The target is an Hpt domain-containing protein from Geoalkalibacter sp., and the chain shown may be one domain of a longer protein. The binder is a 73-residue minibinder. Both are numbered sequentially along the chains below.

Target sequence: MPDDVNIPADLSDLLEDLAGQEGAIKDLINQFNQDAPRYLAQLREAVEKDDARGLEQVAHRLKSLLGIFQAMNAYGMAERLEDCGRSNCWNEVRNLVDEFDAELARVRDYLAGFL

Starting binder sequence: SEEEKKKIFKELLKEFLKEAKEARKKYGPNSPEAKKIIKKNARIMFVIFILLLGADSDFDLLMKFEKEFEELL

Computed backbone of the complex, before any changes:
Amino acid sequence: MPDDVNIPADLSDLLEDLAGQEGAIKDLINQFNQDAPRYLAQLREAVEKDDARGLEQVAHRLKSLLGIFQAMNAYGMAERLEDCGRSNCWNEVRNLVDEFDAELARVRDYLAGFL
Amino acid sequence: SEEEKKKIFKELLKEFLKEAKEARKKYGPNSPEAKKIIKKNARIMFVIFILLLGADSDFDLLMKFEKEFEELL
């Protein structure tokens, strides 16, 4: 069977740092998966309303969360969204949100496997 | 209450920052030993932030404590 070498997240540092705290790791994953649809809706609302500060803040929060899970592809997309908000630059941002939505779904599906 | 949770978080943050600063002083500011402790404490504090305060909590507090740990590295 082919192996998927493009894994969307890496929990190794989190598992090491929270060794013996498996319940806390699962709580964090559950919280992220419950909150992710709301964060995505907030990103889309910020884009719809040209809310640069809102885009920057939500994107930064997502970037920080994705960094915990070392979801570096999604992290890079969140960082680009944050930069769009910070620079008040709206070119192609709708497409970036759509790409991020898809990658966020990959991350959520992968993390759910650890529950 | 939310205010009690923020007070608890800020007290823990002070302790975790103090440990990170002491490690930096003990082992040297660029030592692998100090950086390991600083990174671990930063990750633990962010996990506590999410689990105790929630994802929608104080954005300014999030930015502030992330910056404090980053400056130690």

Hpt domains typically relay phosphoryl groups in bacterial signaling. The site is almost entirely helical, with only Q70 of the target in a loop. It has three kinds of surface. At one end lies an acidic patch, formed by D13, E16 and D17 of the target. In the middle is a greasy stretch that includes L18, A24, L28, L65 and I68. At the other end are polar and basic residues, among them R38, Y39, Q57, H60 and R61, with the acidic E56 nearby.

The starting binder meets this site with its second helix, its third helix and the loop between them. On helix 2, binder residue R43 forms salt bridges with D13 and D17, and K40 lies against D17. Further along the same helix, F46, V47, I50 and L51 cover the greasy stretch. In the loop, D56 forms a salt bridge with R38, while the backbones of A55 and S57 hydrogen-bond to R61. On helix 3, F59 contacts Q57, H60 and R61, M63 touches H60, and E66 hydrogen-bonds to H60 and S64.

Nothing here is measured in a laboratory: the structures are computed, and each effect is called from a structure prediction model's own judgment of the interface. Each trial is compared with the reference, meaning the best design up to that point, which at first is the starting binder.

## Trial 1: position 59

The substitution is F to W at position 59, on helix 3 of the binder. Predicted binding strength for the F59W variant seems level with that of the reference, which stays unchanged. In the reference, F59 lies against Q57, H60 and R61 of the target. W59 keeps only the contact with R61, while D56 of the binder gains a salt bridge with that same arginine. Both side chains are aromatic, and the new salt bridge may offset the lost contacts.

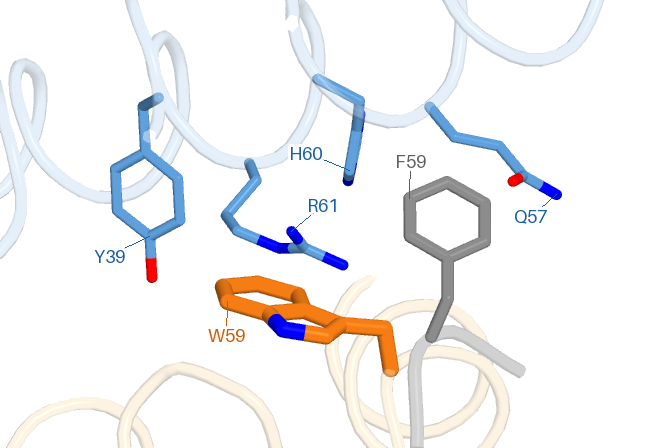
F to W at position 59, with the old side chain in gray, the new one in orange and target residues Y39, Q57, H60 and R61 in blue. Here and below, any dashes link polar atoms that lie close in one sampled model; only those that persist from model to model count as bonds in the text.

## Trial 2: position 43

The substitution is R to Q at position 43, on helix 2. R43Q leaves the binder, by prediction, a weaker binder, and the reference keeps its arginine. R43 forms salt bridges with D13 and D17 of the target and also rests against L14. For Q43 the model offers no placement firm enough to read contacts from. Glutamine is polar but uncharged, so it cannot replace the salt bridges, and this may contribute to the drop.

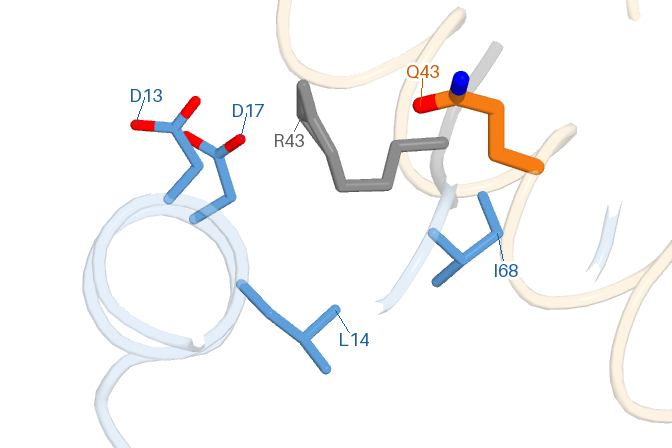
R to Q at position 43, shown with target residues D13, L14, D17 and I68.

## Trial 3: position 56

The substitution is D to Q at position 56, in the loop between helices 2 and 3. Following D56Q, this binder is predicted to bind the target more weakly, so the aspartate stays. D56 forms a salt bridge with R38 of the target. The position of Q56 is not predicted with confidence, so no replacement contact can be claimed. A likely factor is charge: glutamine has none to set against the positive arginine.

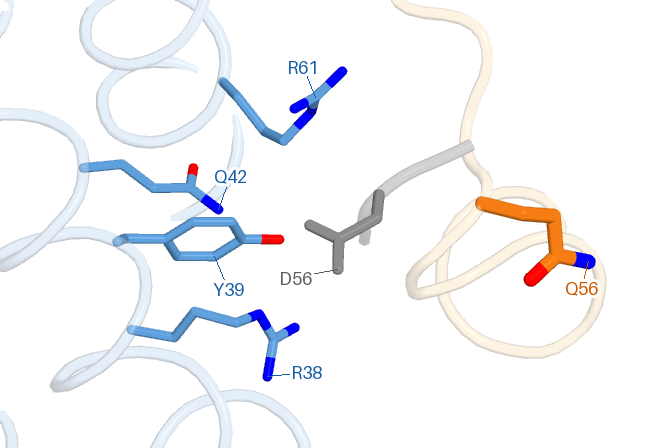
D to Q at position 56, with the variant laid onto the earlier design's pose and target residues R38, Y39, Q42 and R61 drawn.

## Trial 4: position 56

The substitution is D to S at position 56, the same loop position. Predicted binding strength for the D56S variant seems lower than for the reference, and D56 is retained. The contact at stake is again the salt bridge between D56 of the binder and R38 of the target. S56 has no dependable modeled position. Serine is smaller than glutamine but equally uncharged, so the loss of negative charge is an inference that fits both variants.

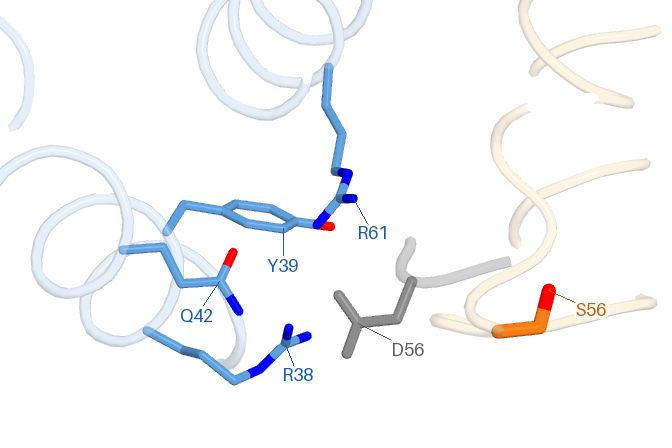
D to S at position 56, shown with target residues R38, Y39, Q42 and R61.

## Trial 5: position 43

The substitution is R to T at position 43, on helix 2. R43T leaves the binder, by prediction, an equally good binder, though the reference does not change. R43 makes its salt bridges with D13 and D17 and lies against L14 and D17, whereas T43 touches I68 of the target instead. Threonine is short and uncharged, so it gives up the charge pairing just as glutamine does, yet the predicted outcome differs. Loss of charge alone therefore cannot explain both results at this position. The contact with I68 may compensate, but the contacts do not settle the matter.

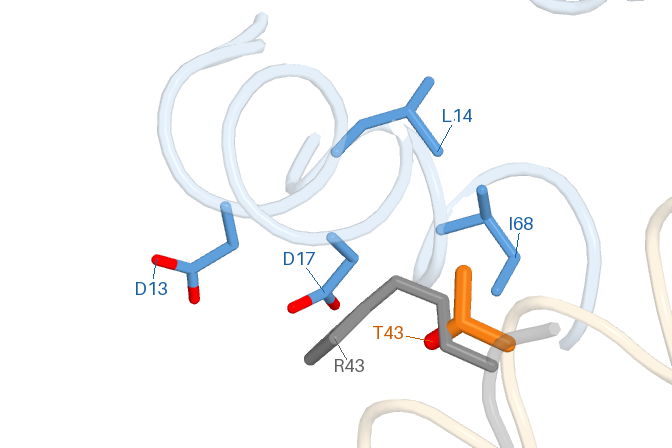
R to T at position 43, shown with target residues D13, L14, D17 and I68.

## Trial 6: positions 55 and 59

Two substitutions come together: A to P at position 55, in the loop, and F to I at position 59, on helix 3. Following A55P and F59I, this binder is predicted to bind the target more strongly. Both are carried forward, and the reference now has P55 and I59.

A55 rests against Y39 of the target, and its backbone hydrogen-bonds to R61. P55 keeps the backbone bond to R61, adds one to Y39, and has its side chain against Q31. I59 keeps the contacts with Q57 and R61 but loses the one with H60. The additional backbone bond may help, but the two changes are not tested apart here, so neither can be given the credit.

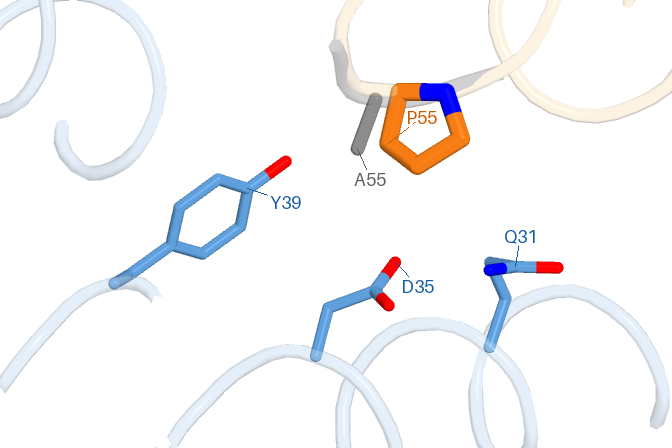
A to P at position 55, shown with target residues Q31, D35 and Y39.

## Trial 7: position 63

The substitution is M to K at position 63, on helix 3. Predicted binding strength for the M63K variant seems higher than for the reference, and K63 is carried forward. M63 touches only H60 of the target. K63 keeps that contact and adds a salt bridge with E56. The likely reason is charge: lysine is positive and glutamate negative, so the new side chain gains a partner that methionine cannot have.

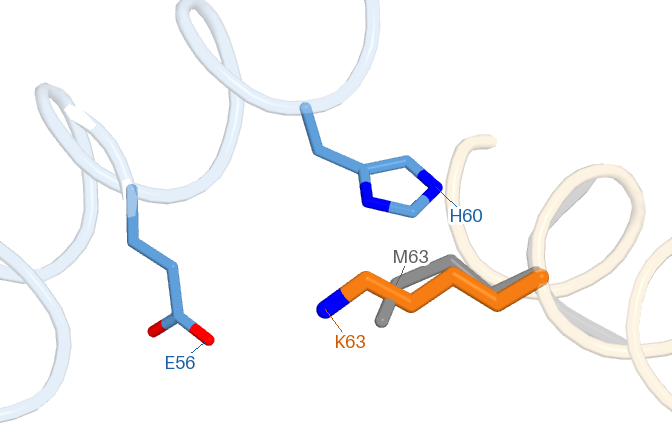
M to K at position 63, shown with target residues E56 and H60.

## Trial 8: position 57

The substitution is S to G at position 57, in the loop. S57G leaves the binder, by prediction, a stronger binder, and G57 joins the reference. The backbone of residue 57 hydrogen-bonds to R61 of the target both before and after the change. Next to it, D56 loses its own backbone hydrogen bond to R61. The listed contacts thus show a loss and no gain, and they do not explain the improvement. What they do show is that the serine side chain has no recorded contact to lose.

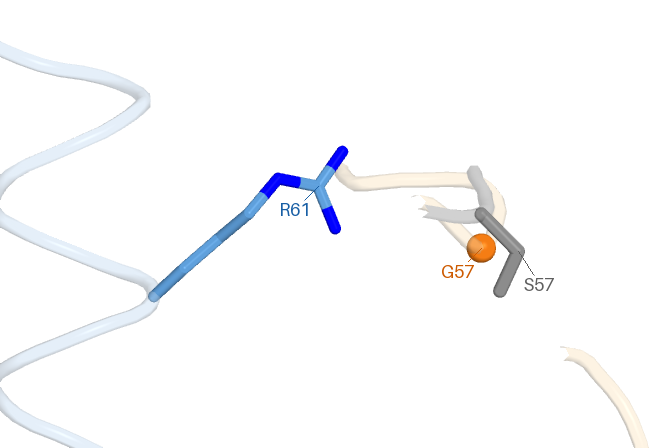
S to G at position 57, shown with target residue R61.

## Trial 9: position 50

The substitution is I to T at position 50, on helix 2. Following I50T, this binder is predicted to bind the target far more weakly, and the reference keeps I50. The isoleucine sits against L28 and L65 in the greasy part of the site. T50 still touches L28 but loses L65, and its backbone gains a hydrogen bond to Q31. Threonine is more polar than isoleucine, which may make it a poorer match for these two leucines.

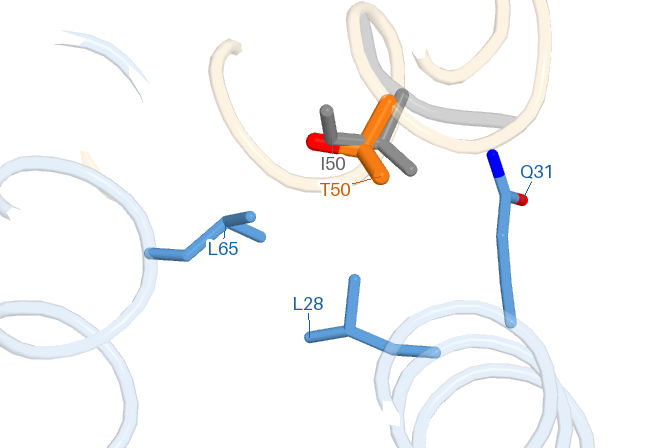
I to T at position 50, shown with target residues L28, Q31 and L65.

## Trial 10: position 36

The substitution is K to N at position 36, on helix 2. Predicted binding strength for the K36N variant seems lower than for the reference, so the lysine stays. K36 forms a salt bridge with E16 in the acidic patch of the target. N36 has no lasting contact with the target at all. Asparagine is shorter than lysine and carries no charge, so the loss of this pairing is the probable reason.

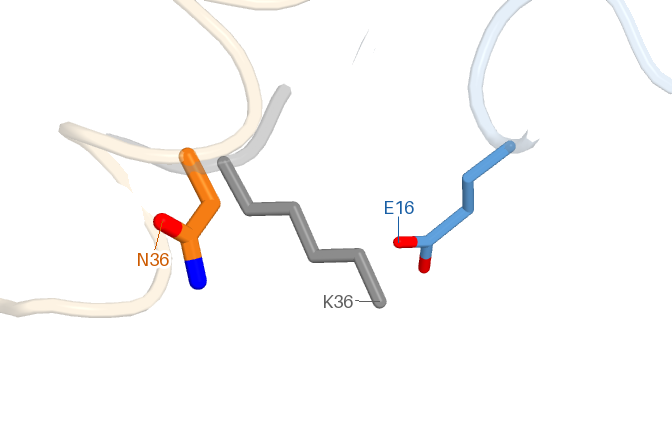
K to N at position 36, shown with target residue E16.

## Trial 11: position 56

The substitution is D to Y at position 56, in the loop. D56Y leaves the binder, by prediction, a much weaker binder, and D56 remains in the reference. The aspartate's salt bridge with R38 of the target is once more what the change puts at risk, and the model does not place Y56 reliably. Like glutamine and serine, tyrosine lacks the negative charge. It is also much bulkier than aspartate, which may add to the damage.

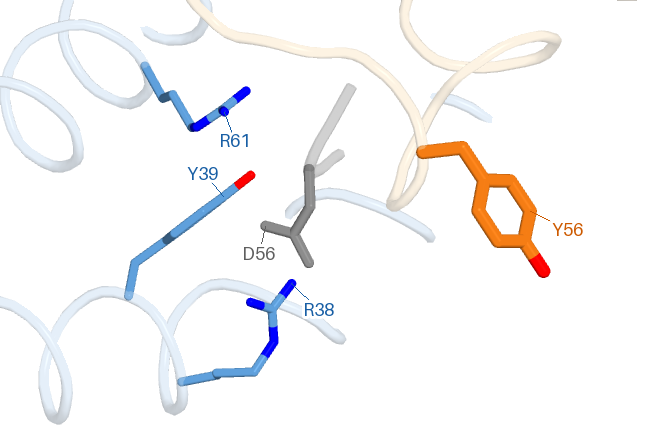
D to Y at position 56, with the variant laid onto the earlier design's pose and target residues R38, Y39 and R61 drawn.

## Trial 12: positions 44 and 51

Two substitutions come together, both on helix 2: I to N at position 44 and L to Y at position 51. Following I44N and L51Y, this binder is predicted to bind the target far more weakly, and neither change is kept. In the reference, I44 makes only glancing contact with D17 and L18 of the target, while L51 rests firmly against A24 and D27. Neither new side chain has a trustworthy position. One change brings polarity and the other bulk, and either could be harmful, but this pair cannot show how the loss is shared.

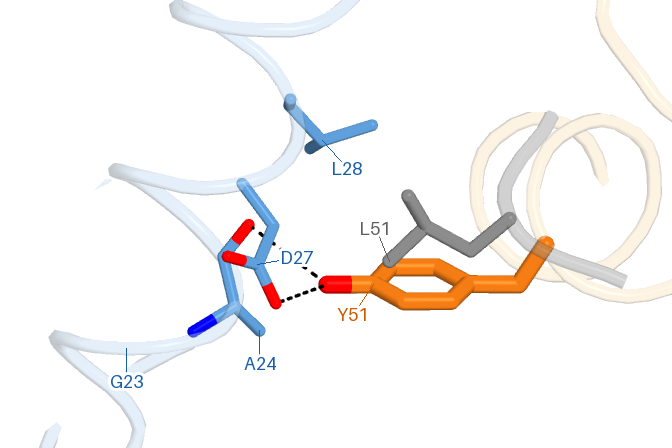
L to Y at position 51, shown with target residues G23, A24, D27 and L28.

## Trial 13: positions 40 and 66

Two substitutions come together: K to E at position 40, on helix 2, and E to D at position 66, on helix 3. Predicted binding strength for the K40E and E66D variant seems far lower than for the reference, which keeps K40 and E66. K40 lies against D17 of the target, and E66 hydrogen-bonds to H60 and S64. Neither E40 nor D66 is placed with confidence. Putting a negative glutamate near the negative D17 should cause repulsion, while aspartate is merely a shorter acid than glutamate. Even so, the trial does not separate the two effects.

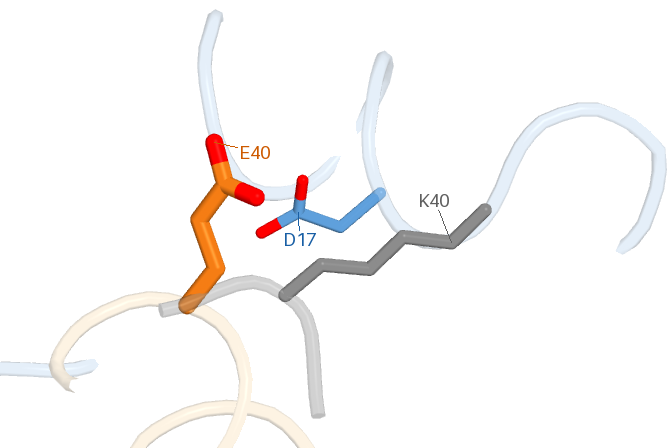
K to E at position 40, shown with target residue D17.

## Trial 14: position 51

The substitution is L to V at position 51, on helix 2. L51V leaves the binder, by prediction, a weaker binder, so the leucine stays. L51 rests against A24 and D27 of the target, but V51 holds no stable contact there. Nearby on the same helix, V47 also loses its contact with L18. Valine is as greasy in character as leucine but smaller, so lost reach is the likelier cause.

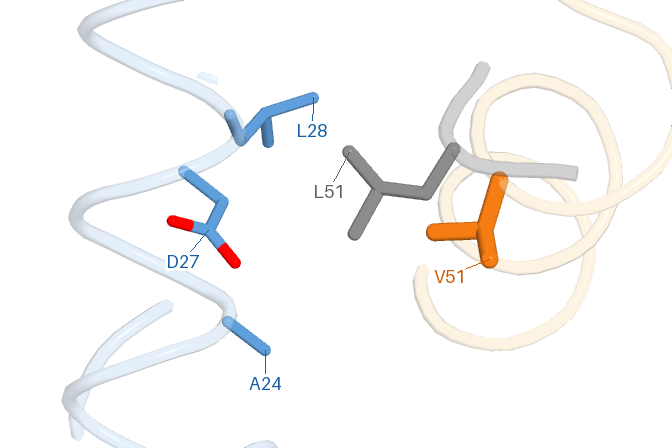
L to V at position 51, shown with target residues A24, D27 and L28.

## Trial 15: position 46

The substitution is F to L at position 46, on helix 2. Following F46L, this binder is predicted to bind the target more strongly, and L46 is carried into the reference. F46 touches S64, L65 and I68 of the target. L46 keeps S64 and I68 but gives up L65, while the neighboring V47 gains a contact with I68. Leucine is smaller than phenylalanine, which may leave room for V47 to share I68.

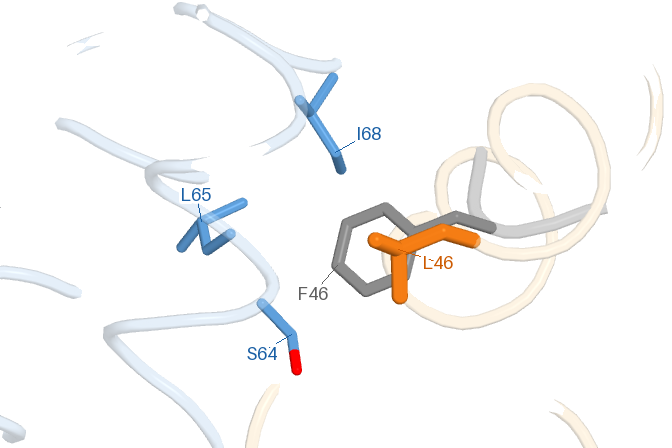
F to L at position 46, shown with target residues S64, L65 and I68.

## Trial 16: position 40

The substitution is K to Y at position 40, on helix 2. Predicted binding strength for the K40Y variant seems far lower than for the reference, and K40 stays. The lysine lies against D17 of the target, whereas Y40 has no reliably predicted position. Tyrosine lacks the positive charge that suits an aspartate. The same absence applies to the glutamate tried here earlier, although that change came with a second one.

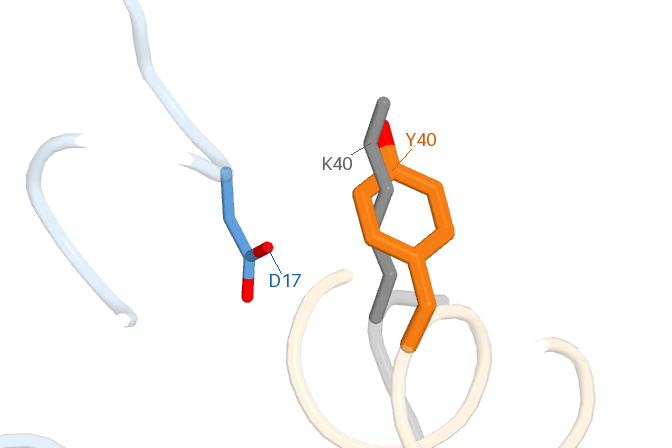
K to Y at position 40, shown with target residue D17.

## Trial 17: position 50

The substitution is I to T at position 50, now made in a reference that carries L46. I50T leaves the binder, by prediction, an equally good binder, and the reference keeps I50. This time T50 retains both of the isoleucine's contacts, L28 and L65 of the target. The one recorded loss is the backbone hydrogen bond from P55 to R61. Keeping L65 may be why the change is tolerated here and not before. The only difference between the two references is L in place of F at position 46, but how that alters the result is not shown.

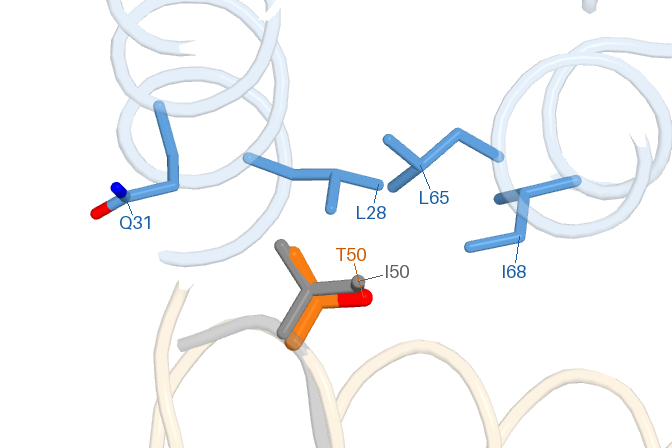
I to T at position 50, shown with target residues L28, Q31, L65 and I68.

## Trial 18: positions 50 and 70

Two substitutions come together: I to T at position 50, on helix 2, and E to D at position 70, on helix 3. Following I50T and E70D, this binder is predicted to bind the target as strongly as before, and neither change is adopted. T50 again touches L28 and L65. Residue 70 has no steady contact with the target as either glutamate or aspartate, and both are acidic, so little effect would be expected from it. Elsewhere, I59 gains a contact with H60, and P55 loses its backbone hydrogen bond to R61.

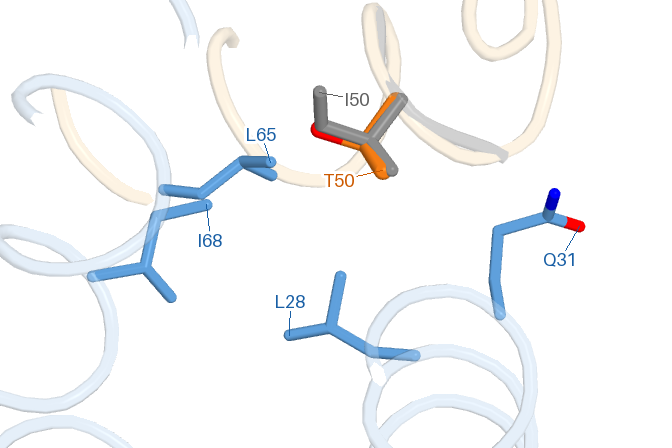
I to T at position 50, shown with target residues L28, Q31, L65 and I68.

## Final design

The best design is the reference that emerges from trial 15. It differs from the starting binder by F46L, A55P, S57G, F59I and M63K, and its predicted binding is far stronger than that of the start.

Final binder sequence: SEEEKKKIFKELLKEFLKEAKEARKKYGPNSPEAKKIIKKNARIMLVIFILLLGPDGDIDLLKKFEKEFEELL

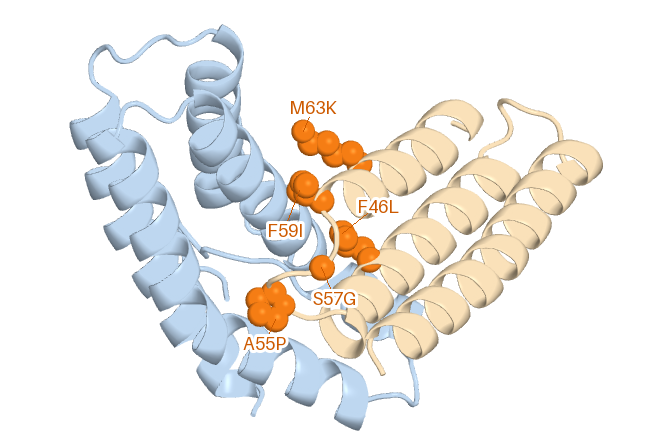
The whole final complex, with the target in pale blue, the binder in pale orange and the side chains that differ from the start as orange spheres.

## What the site favors

The predictions favor a binder that matches each part of the site in kind. Against the acidic patch, they favor positive side chains on helix 2. K36 pairs with E16, and K40 lies against D17; asparagine at 36 and tyrosine at 40 both lower predicted binding. Glutamate at 40 does badly too, though only alongside E66D. R43 pairs with D13 and D17 in the final model, but the case for it is less firm, since glutamine costs predicted strength and threonine does not.

Against the greasy stretch, they favor aliphatic side chains of the right size. Leucine does better than phenylalanine at position 46 and better than valine at 51, while tyrosine at 51 fails only in company with I44N. V47 adds contacts with L18, L28 and I68. Isoleucine serves well at 50, where threonine is predicted to be very costly with F46 present but harmless with L46.

In the loop, position 56 calls for a negative charge facing R38: glutamine, serine and tyrosine all weaken predicted binding. Glycine is favored at 57, where the backbone makes the contact with R61. Proline at 55 and isoleucine at 59 are favored as a pair, with their separate shares unknown, and tryptophan is tolerated in place of the original phenylalanine at 59.

On helix 3, lysine at 63 is favored for its salt bridge with E56. E66 hydrogen-bonds to H60 and S64, but its own importance is not isolated. Above all, the predictions advise against removing the charges that face E16, D17 and R38, and against side chains of the wrong size where L51 meets A24 and D27.